Side-chain substitutions in a nanobody against a putative plant SNARE protein

The target is a putative plant SNARE protein from Mesangiospermae: MSAELEQIDGEITDIFRALQNGFQKLDKIKDPNRQSKQLEELTGKMRECKRLIKEFDRAIKDEESRNPPEVNKQLNEKKQSMIKELNSYVALRKTYQNSLGNKRVELFDMGTGGSDPVAEDNVQMASGYT

The starting nanobody, numbered sequentially along its chain, is: QVQLQESGGGLVQPGGSLRLSCAASGFRFSFYGMSWVRQAPGEGREWVSGISFSGVVTDYADSVKGRFTIARDNVKNTLYLLMDSLKSDDTAVYYCAKSRRMTSTRDLDDFDSWGQGTQVTVSS

Computed backbone of the complex, before any changes:
């Protein structure tokens, strides 16, 4: 296993820990504006995690001929586990986003128009990838 | 829930050998690096040895290098430490520790699960 795979694994691991801690913190925030800001930060971490999982996949393929077949199998299984874990946080974010959406109905805005990054992340990280 | 159960500790004479085992359950053992960490009476925990998820990469503290061998069996979900040429300084409780990562690190804060430990006593 290369230093590149070790580095990417470490970065993804750190993001999952930050996501876990961040959603626990989010549960304790009552102010909708603070909750929205925290949720936006967590969304950014999920996007970075998705990018890193794609890089992990590329690095697995780059090393494939240098690794024993069982190591490559283990690396691919680990990648699938990372995708599942990210998807669980994406689903969790959606529950908070829906709650904030209800609160934000009271606060209309003339020109800001919403953006919604959630749907694209869900589609790209669906479990059918092997 | 992660469970790590050490065994194989005991009393040995200086220069003797001992083999520790750690049975792992409750997680995908082959996804994670594993380590042995020891604690002598009245001292902090000291990282001893680590092994990557596949078993290909191993690392040792300078104090045990050349005397200890770490290994894993990903079919039996078991971590091992073979200890040769034991010294009185090796007397400690030895813990099996699970890394959050695919590789072992020397940073004790990287371990998310620990066994209860097994006592190793080296006495003249």
């Amino acid at each position: 296993m290369s230093a590149e795979l070790e580095q990417i694994d470490g970065e993804i691991t750190d993001i999952f820990r930050a996501l876990q801690n961040g959603f626990q913190k989010l549960d304790k925030i009552k102010d909708p504006n603070r909750q929205s800001k925290q949720l936006e930060e967590l969304t950014g971490k999920m996007r970075e995690c998705k990018r890193l999982i794609k890089e992990f996949d590329r690095a697995i393929k780059d090393e494939e001929s240098r690794n024993p077949p069982e190591v490559n199998k283990q690396l691919n299984e680990k990648k699938q586990s990372m995708i599942k874990e990210l998807n669980s946080y994406v689903a969790l974010r959606k529950t908070y986003q829906n709650s904030l959406g209800n609160k934000r109905v009271e606060l209309f805005d003339m020109g800001t128009g919403g953006s919604d990054p959630v749907a694209e992340d869900n589609v790209q990280m669906a479990s059918g990838y092997t | 829930q992660v469970q790590l159960q050490e065994s194989g500790g005991g009393l040995v004479q200086p220069g003797g050998s001992l083999r520790l085992s750690c049975a792992a359950s409750g997680f995908r053992f082959s996804f994670y690096g594993m380590s042995w960490v020891r604690q002598a009476p009245g001292e902090g925990r000291e990282w001893v040895s680590g092994i990557s998820f596949s078993g290909v990469v191993t690392d040792y503290a300078d104090s045990v290098k050349g005397r200890f061998t770490i290994a894993r069996d990903n079919v039996k979900n078991t971590l091992y430490l073979l200890m040769d040429s034991l010294k009185s300084d090796d007397t400690a409780v030895y813990y099996c520790a699970k890394s959050r990562r695919m590789t072992s690190t020397r940073d004790l804060d990287d371990f998310d699960s620990w066994g209860q430990g097994t006592q190793v006593t080296v006495s003249s």

Every structure and outcome here is a computed prediction, and none is a laboratory measurement.

When F31E+F53L is applied to the starting design, our first parent, contact with the target is predicted to weaken sharply. In the parent, F31 in CDR1 lies against target E77, K78 and S81, with a backbone hydrogen bond to K78, while F53 in CDR2 covers target M1, Q74 and L75. The variant cannot be placed reliably. A carboxylate beside target E77 and a smaller side chain at 53 could both hurt, but the pair does not separate them.

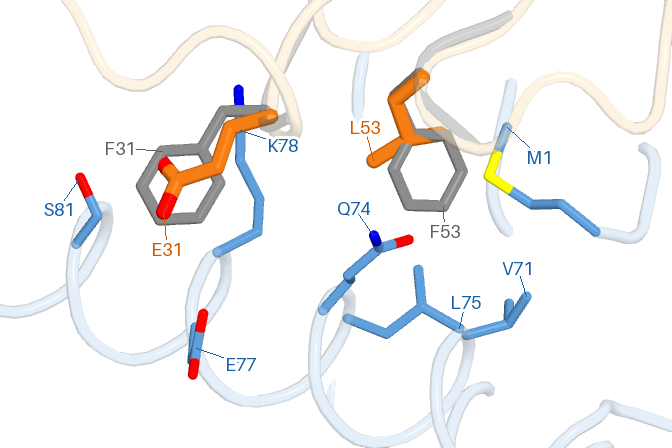
F31E+F53L overlaid on the parent's pose near target M1, Q74, L75, E77 and K78, with old side chains gray, new ones orange and target residues blue. Each close-up shows one of several predicted models, with close polar atoms joined by dashes; the description keeps to bonds found in a majority of the models.

The F31H+R100P variant is predicted to bind about as well as the parent, which stays. Histidine preserves the packing against target E77 and K78 and the backbone hydrogen bond, though it misses S81. In CDR3, proline removes a positive charge near target R17 and rests against T13. Either both substitutions are tolerated or their effects cancel.

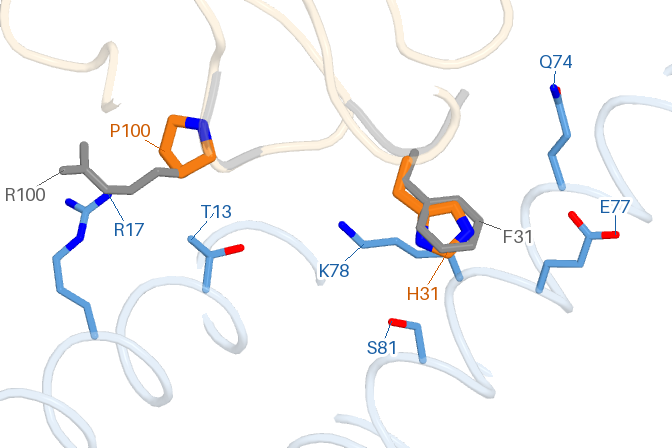
F31H+R100P beside target T13, R17, E77, K78 and S81.

With R100G+D110G in place, the modelled engagement of the target is far worse than the parent's. Both CDR3 residues start near target R17, R100 as a like charge and D110 in glancing contact, and the variant has no dependable binding mode. Those contacts hardly explain so large a loss. Two glycines may leave the loop too flexible to hold its shape.

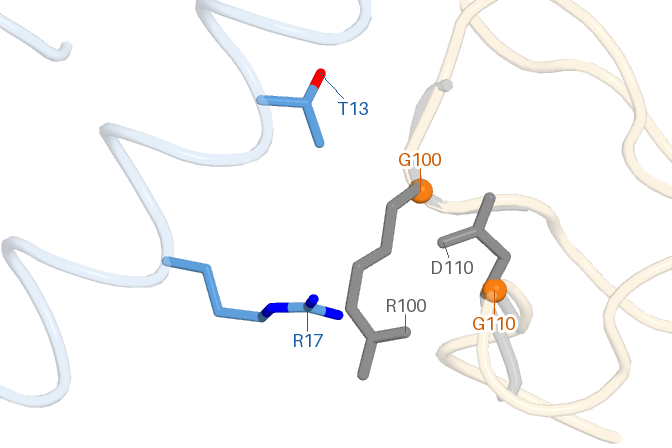
R100G+D110G overlaid on the parent's pose, with target T13 and R17.

When V56D+D110E is applied, predicted binding strengthens greatly, and this variant becomes the parent. V56 in CDR2 has no persistent partner, whereas aspartate hydrogen-bonds to the backbone of target M1. At 110, the longer glutamate goes from grazing target R17 to approaching the like charge of D14, and binder F31 loses its backbone hydrogen bond to target K78. The bond to M1 is the most obviously favorable change, but neither substitution is tested alone.

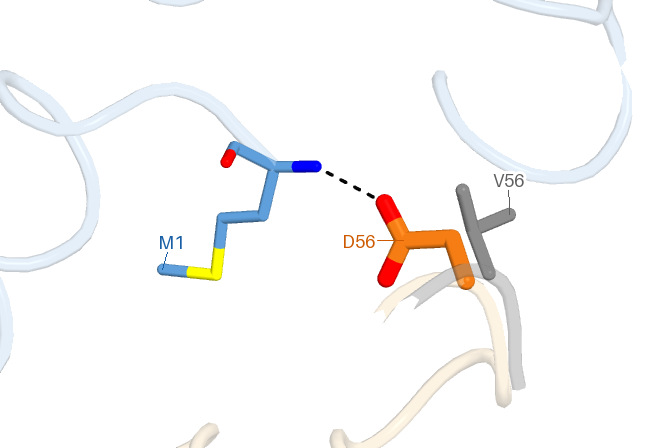
V56D next to target M1.

The R100K+S104F variant is predicted to be a weaker binder than the parent. Lysine, like arginine, lies against target R17 despite the shared charge, and neither serine nor phenylalanine at 104 makes lasting contact. Elsewhere, binder R101 comes away from target T13, while F31 regains its backbone hydrogen bond to target K78. The cost may lie in a rearrangement of CDR3, since the direct contacts do not account for it.

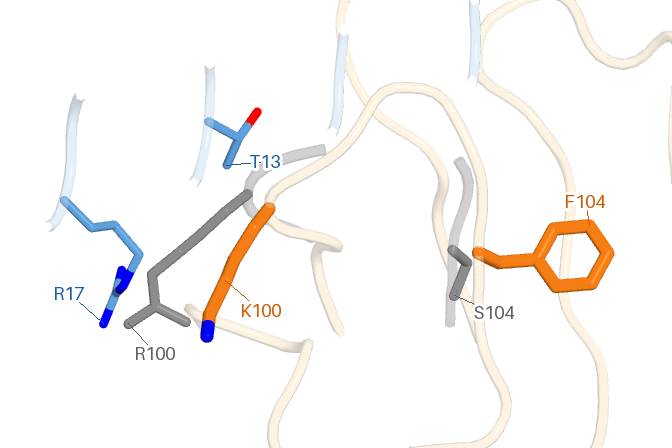
R100K+S104F with target T13 and R17.

With S54V+R101N in place, the target is expected to be engaged far less well than by the parent. S54 only brushes target V71 and Q74, but R101 lies along a target helix at G10 and T13 and forms a salt bridge with D14. The variant has no trustworthy placement. Asparagine lacks both the reach and the charge of arginine, making it the likelier cause, although the valine may contribute.

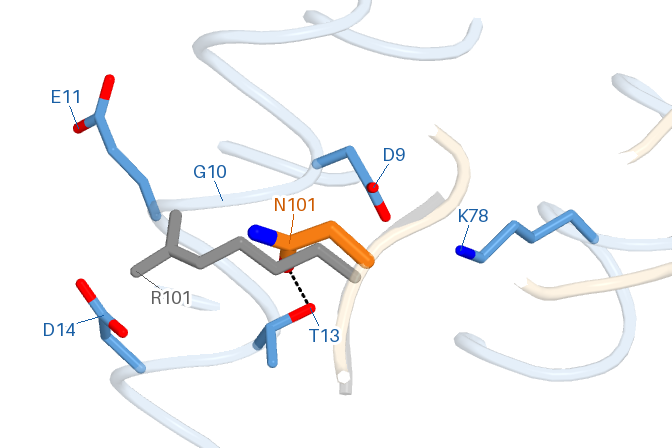
R101N among target D9, G10, T13 and D14.

When F31I is applied alone, the computed interaction strengthens, and the substitution is carried forward. Isoleucine keeps the packing against target E77 and K78 and exchanges S81 for Q74. Around it, binder S30 gains a backbone hydrogen bond to target Q74, F53 reaches target V71, and R100 meets target T13. The compact, branched side chain may let the neighboring loops seat better. The gain comes despite binder M102 leaving target F56 and binder D56 losing its bond to target M1, so that bond appears dispensable here.

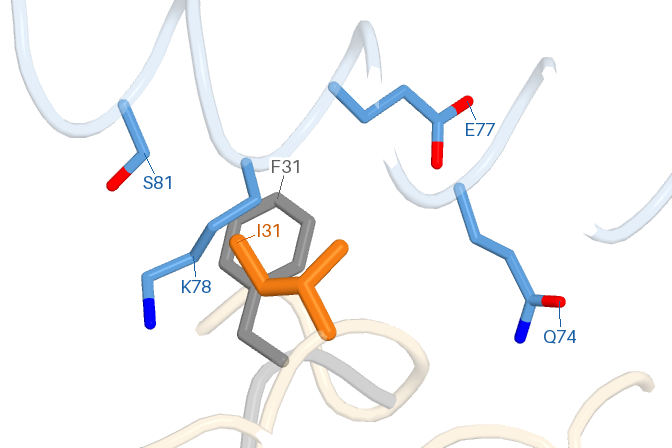
F31I against target Q74, E77, K78 and S81.

The S30H+R100Y variant is predicted to bind much more weakly than this new parent. Histidine retains the backbone hydrogen bond to target Q74 and adds packing and a hydrogen bond with E77. Tyrosine keeps arginine's packing against target T13 and R17 and its backbone hydrogen bond to K78, while removing the like-charge pairing. The contacts look no worse and leave the loss unexplained.

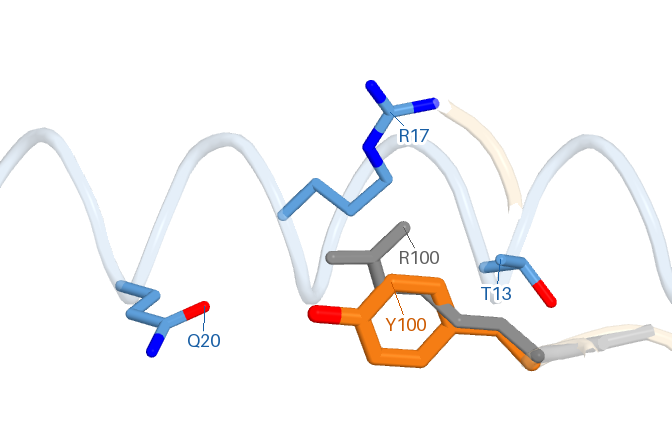
R100Y near target T13, R17 and Q20.

With R101K in place, the target is modelled as engaged about as well as by the parent, so arginine stays. Lysine still lies over target G10 and T13 but gives up the salt bridge to D14. Meanwhile, binder R100 gains a salt bridge with target E85, and F53 slips off target L75. A long, positive side chain seems sufficient at 101 without the D14 bridge, though the new bridge may be compensating.

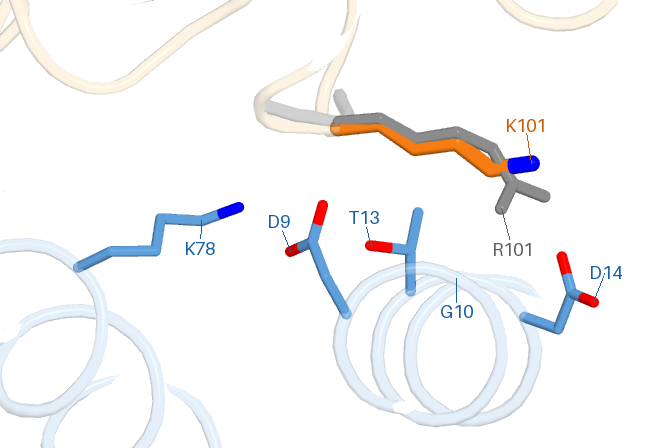
R101K alongside target G10, T13 and D14.

When S30K+F53S is applied, binding is expected to fall steeply. Lysine trades the backbone hydrogen bond to target Q74 for salt bridges with E70 and E77, and also comes near the positive K73. Serine at 53 keeps none of the ring's packing against target M1, V71, Q74 and L75, and binder I31 loses target Q74 as well. The new salt bridges apparently cannot make up for uncovering this largely hydrophobic patch.

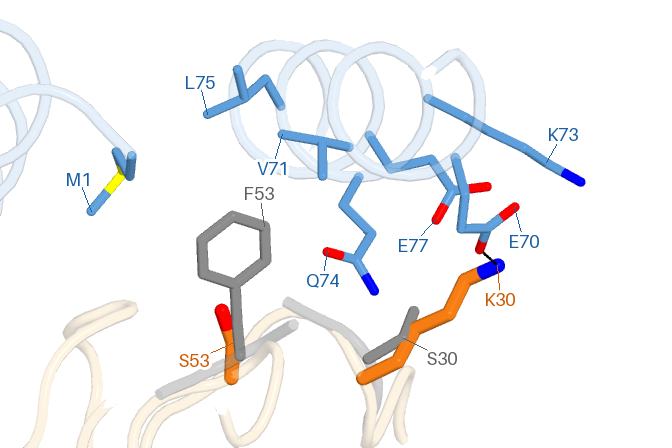
S30K+F53S with target M1, E70, V71, K73, Q74, L75 and E77.

The Y32F variant is essentially no different from the parent in predicted binding, and is not kept. Tyrosine skims target K78 and S81, and phenylalanine skims only K78. With the ring so lightly involved, its hydroxyl seems to contribute little.

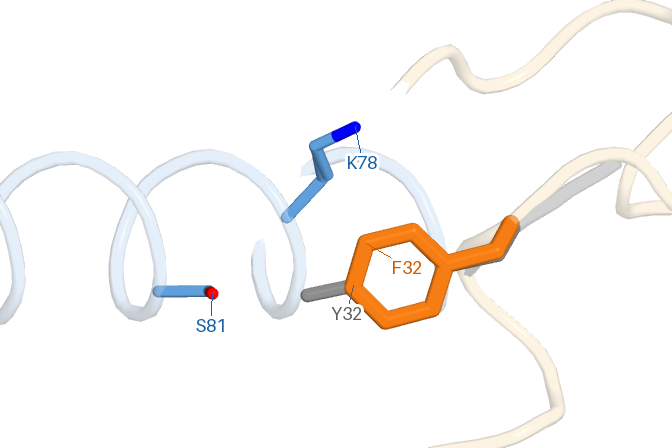
Y32F beside target K78 and S81.

With R28N+T103V in place, the target is predicted to be engaged better than by the parent, and both substitutions are carried forward. In CDR1, asparagine replaces a salt bridge to target E77 with a hydrogen bond. In CDR3, valine sits against target E6 just as threonine does, with a methyl group where the hydroxyl was. That may suit the aliphatic part of the glutamate, and the shorter asparagine may cost less to order than arginine, but the gain belongs to the pair.

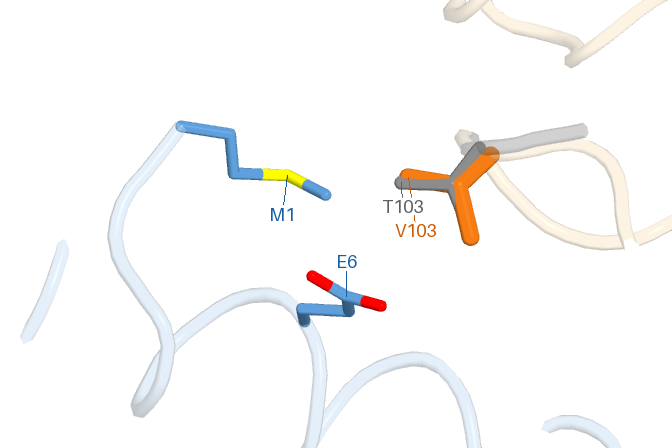
T103V near target M1 and E6.

When R101Y+M102V is applied, the modelled interaction weakens severely. In the parent, R101 spans target G10, T13 and D14, while M102 reaches among target M1, D9, L75 and K78 and makes a backbone hydrogen bond to D9. No reliable complex emerges for the variant. Valine is probably too short to bridge the helices as methionine does, and tyrosine puts a rigid, neutral ring in place of a flexible cation.

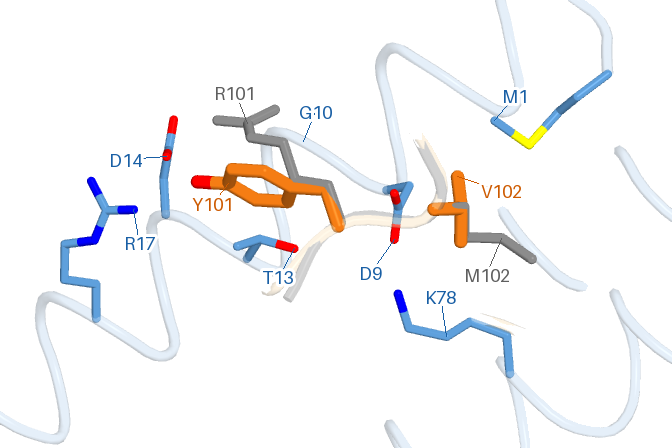
R101Y+M102V overlaid on the parent's pose, with target M1, D9, G10, T13, D14 and K78.

The S30Q+F53L variant is computed to be a far weaker binder than the parent. The nanobody shifts on the target, and neither new side chain finds a stable partner. Position 30 loses its backbone hydrogen bond to target Q74, and position 53 its hold on target M1, V71, Q74 and L75. Hydrophobicity alone may not replace the broad aromatic face, although the glutamine could also be responsible.

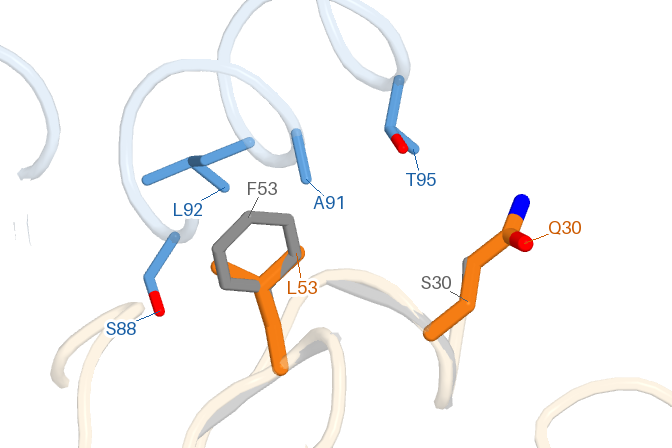
S30Q+F53L with the parent overlaid on the variant's pose, near target S88, A91, L92 and T95.

With S30Q+I31Y in place, predicted engagement is far poorer than the parent's. Glutamine loses the backbone hydrogen bond and only grazes target Q74 and E77, while tyrosine keeps E77 and K78 but not Q74. Binder N28 also loses its hydrogen bond to target E77, F53 its contact with target V71, and R100 its backbone hydrogen bond to target K78. This undoes several contacts that came with F31I, suggesting that the larger pair seats poorly against the helix.

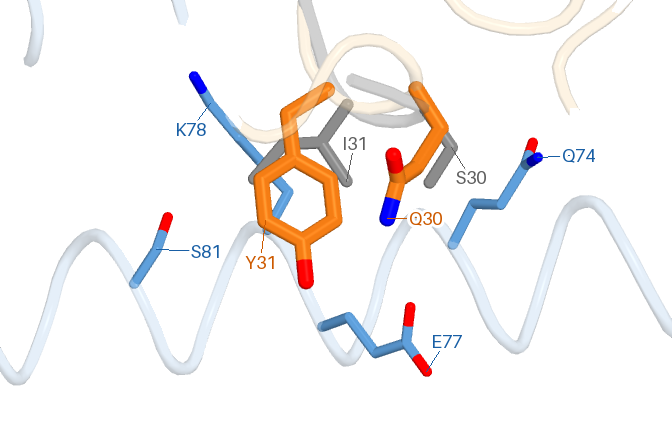
S30Q+I31Y against target Q74, E77, K78 and S81.

When R101D+M102Q is applied, contact with the target is expected to weaken drastically. The variant cannot be positioned with any certainty, so we have only the parent's contacts to reason from. Aspartate would bring a negative charge to where arginine pairs with target D14. Glutamine is about as long as methionine, but would put a polar amide against target M1 and L75.

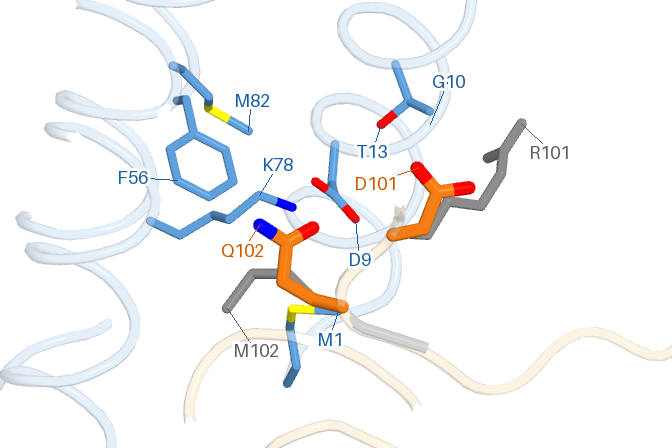
R101D+M102Q overlaid on the parent's pose, among target M1, D9, G10, T13, F56 and K78.

The R101Y+D109E variant is predicted to bind far more weakly than the parent, and it has no well-defined placement. D109 makes only marginal contact with target R17, and glutamate preserves its charge. Suspicion therefore falls mainly on replacing R101, with its packing against target G10 and T13 and its bridge to D14, though an effect of E109 on the loop cannot be excluded.

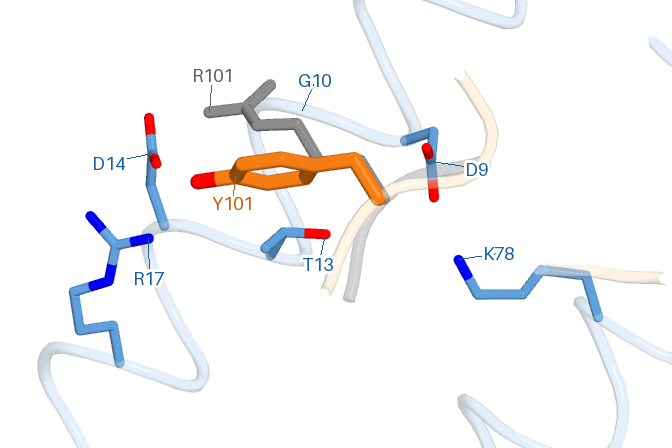
R101Y overlaid on the parent's pose, with target G10, T13, D14 and R17.

The best design overall carries R28N+F31I+V56D+T103V+D110E, has a confidently modelled interface, and is predicted to bind far better than the start: QVQLQESGGGLVQPGGSLRLSCAASGFNFSIYGMSWVRQAPGEGREWVSGISFSGDVTDYADSVKGRFTIARDNVKNTLYLLMDSLKSDDTAVYYCAKSRRMVSTRDLDEFDSWGQGTQVTVSS

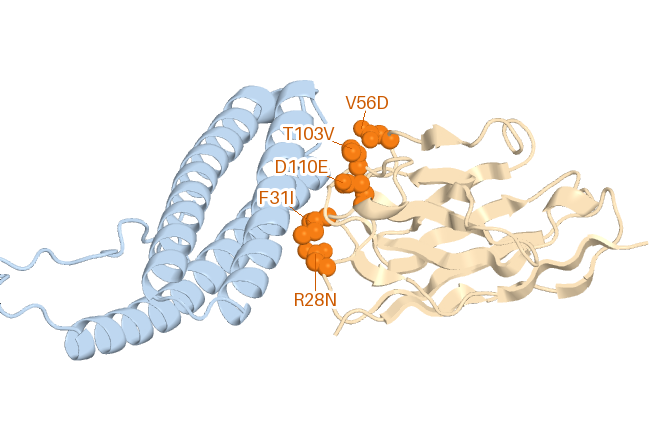
The whole final complex, with the target pale blue, the binder pale orange and the side chains that differ from the start as orange spheres.

Taken together, the predictions favor a binder with hydrophobic contacts at the center of this helical site and polar ones around them. Binder F53 covers target M1, V71, Q74 and L75, and M102 reaches between the helices bearing target D9 and K78. An aromatic ring and a long nonpolar chain appear preferred at these positions, although neither is changed alone. Position 101 favors a long, positive side chain over target G10 and T13, near D14, with lysine serving about as well as arginine.

Along target Q74, E77 and K78, the clearest predicted preference is isoleucine over phenylalanine at binder position 31, next to a small serine at 30, while 32 takes tyrosine or phenylalanine. Binder N28 with V103, and D56 with E110, are supported only as pairs. In the final model, binder E110 forms a salt bridge with target R17 despite lying near D14, and binder R100 forms one with target E85, though the preference at 100 remains unresolved.

The predictions argue against larger residues at binder position 30, an acid at 31, smaller ones at 53, short or aromatic ones at 101, short or polar ones at 102, and glycines at both 100 and 110. Each of these cautions comes from paired substitutions, so they are firmest where the pattern recurs with different partners, at 30, 53 and 101.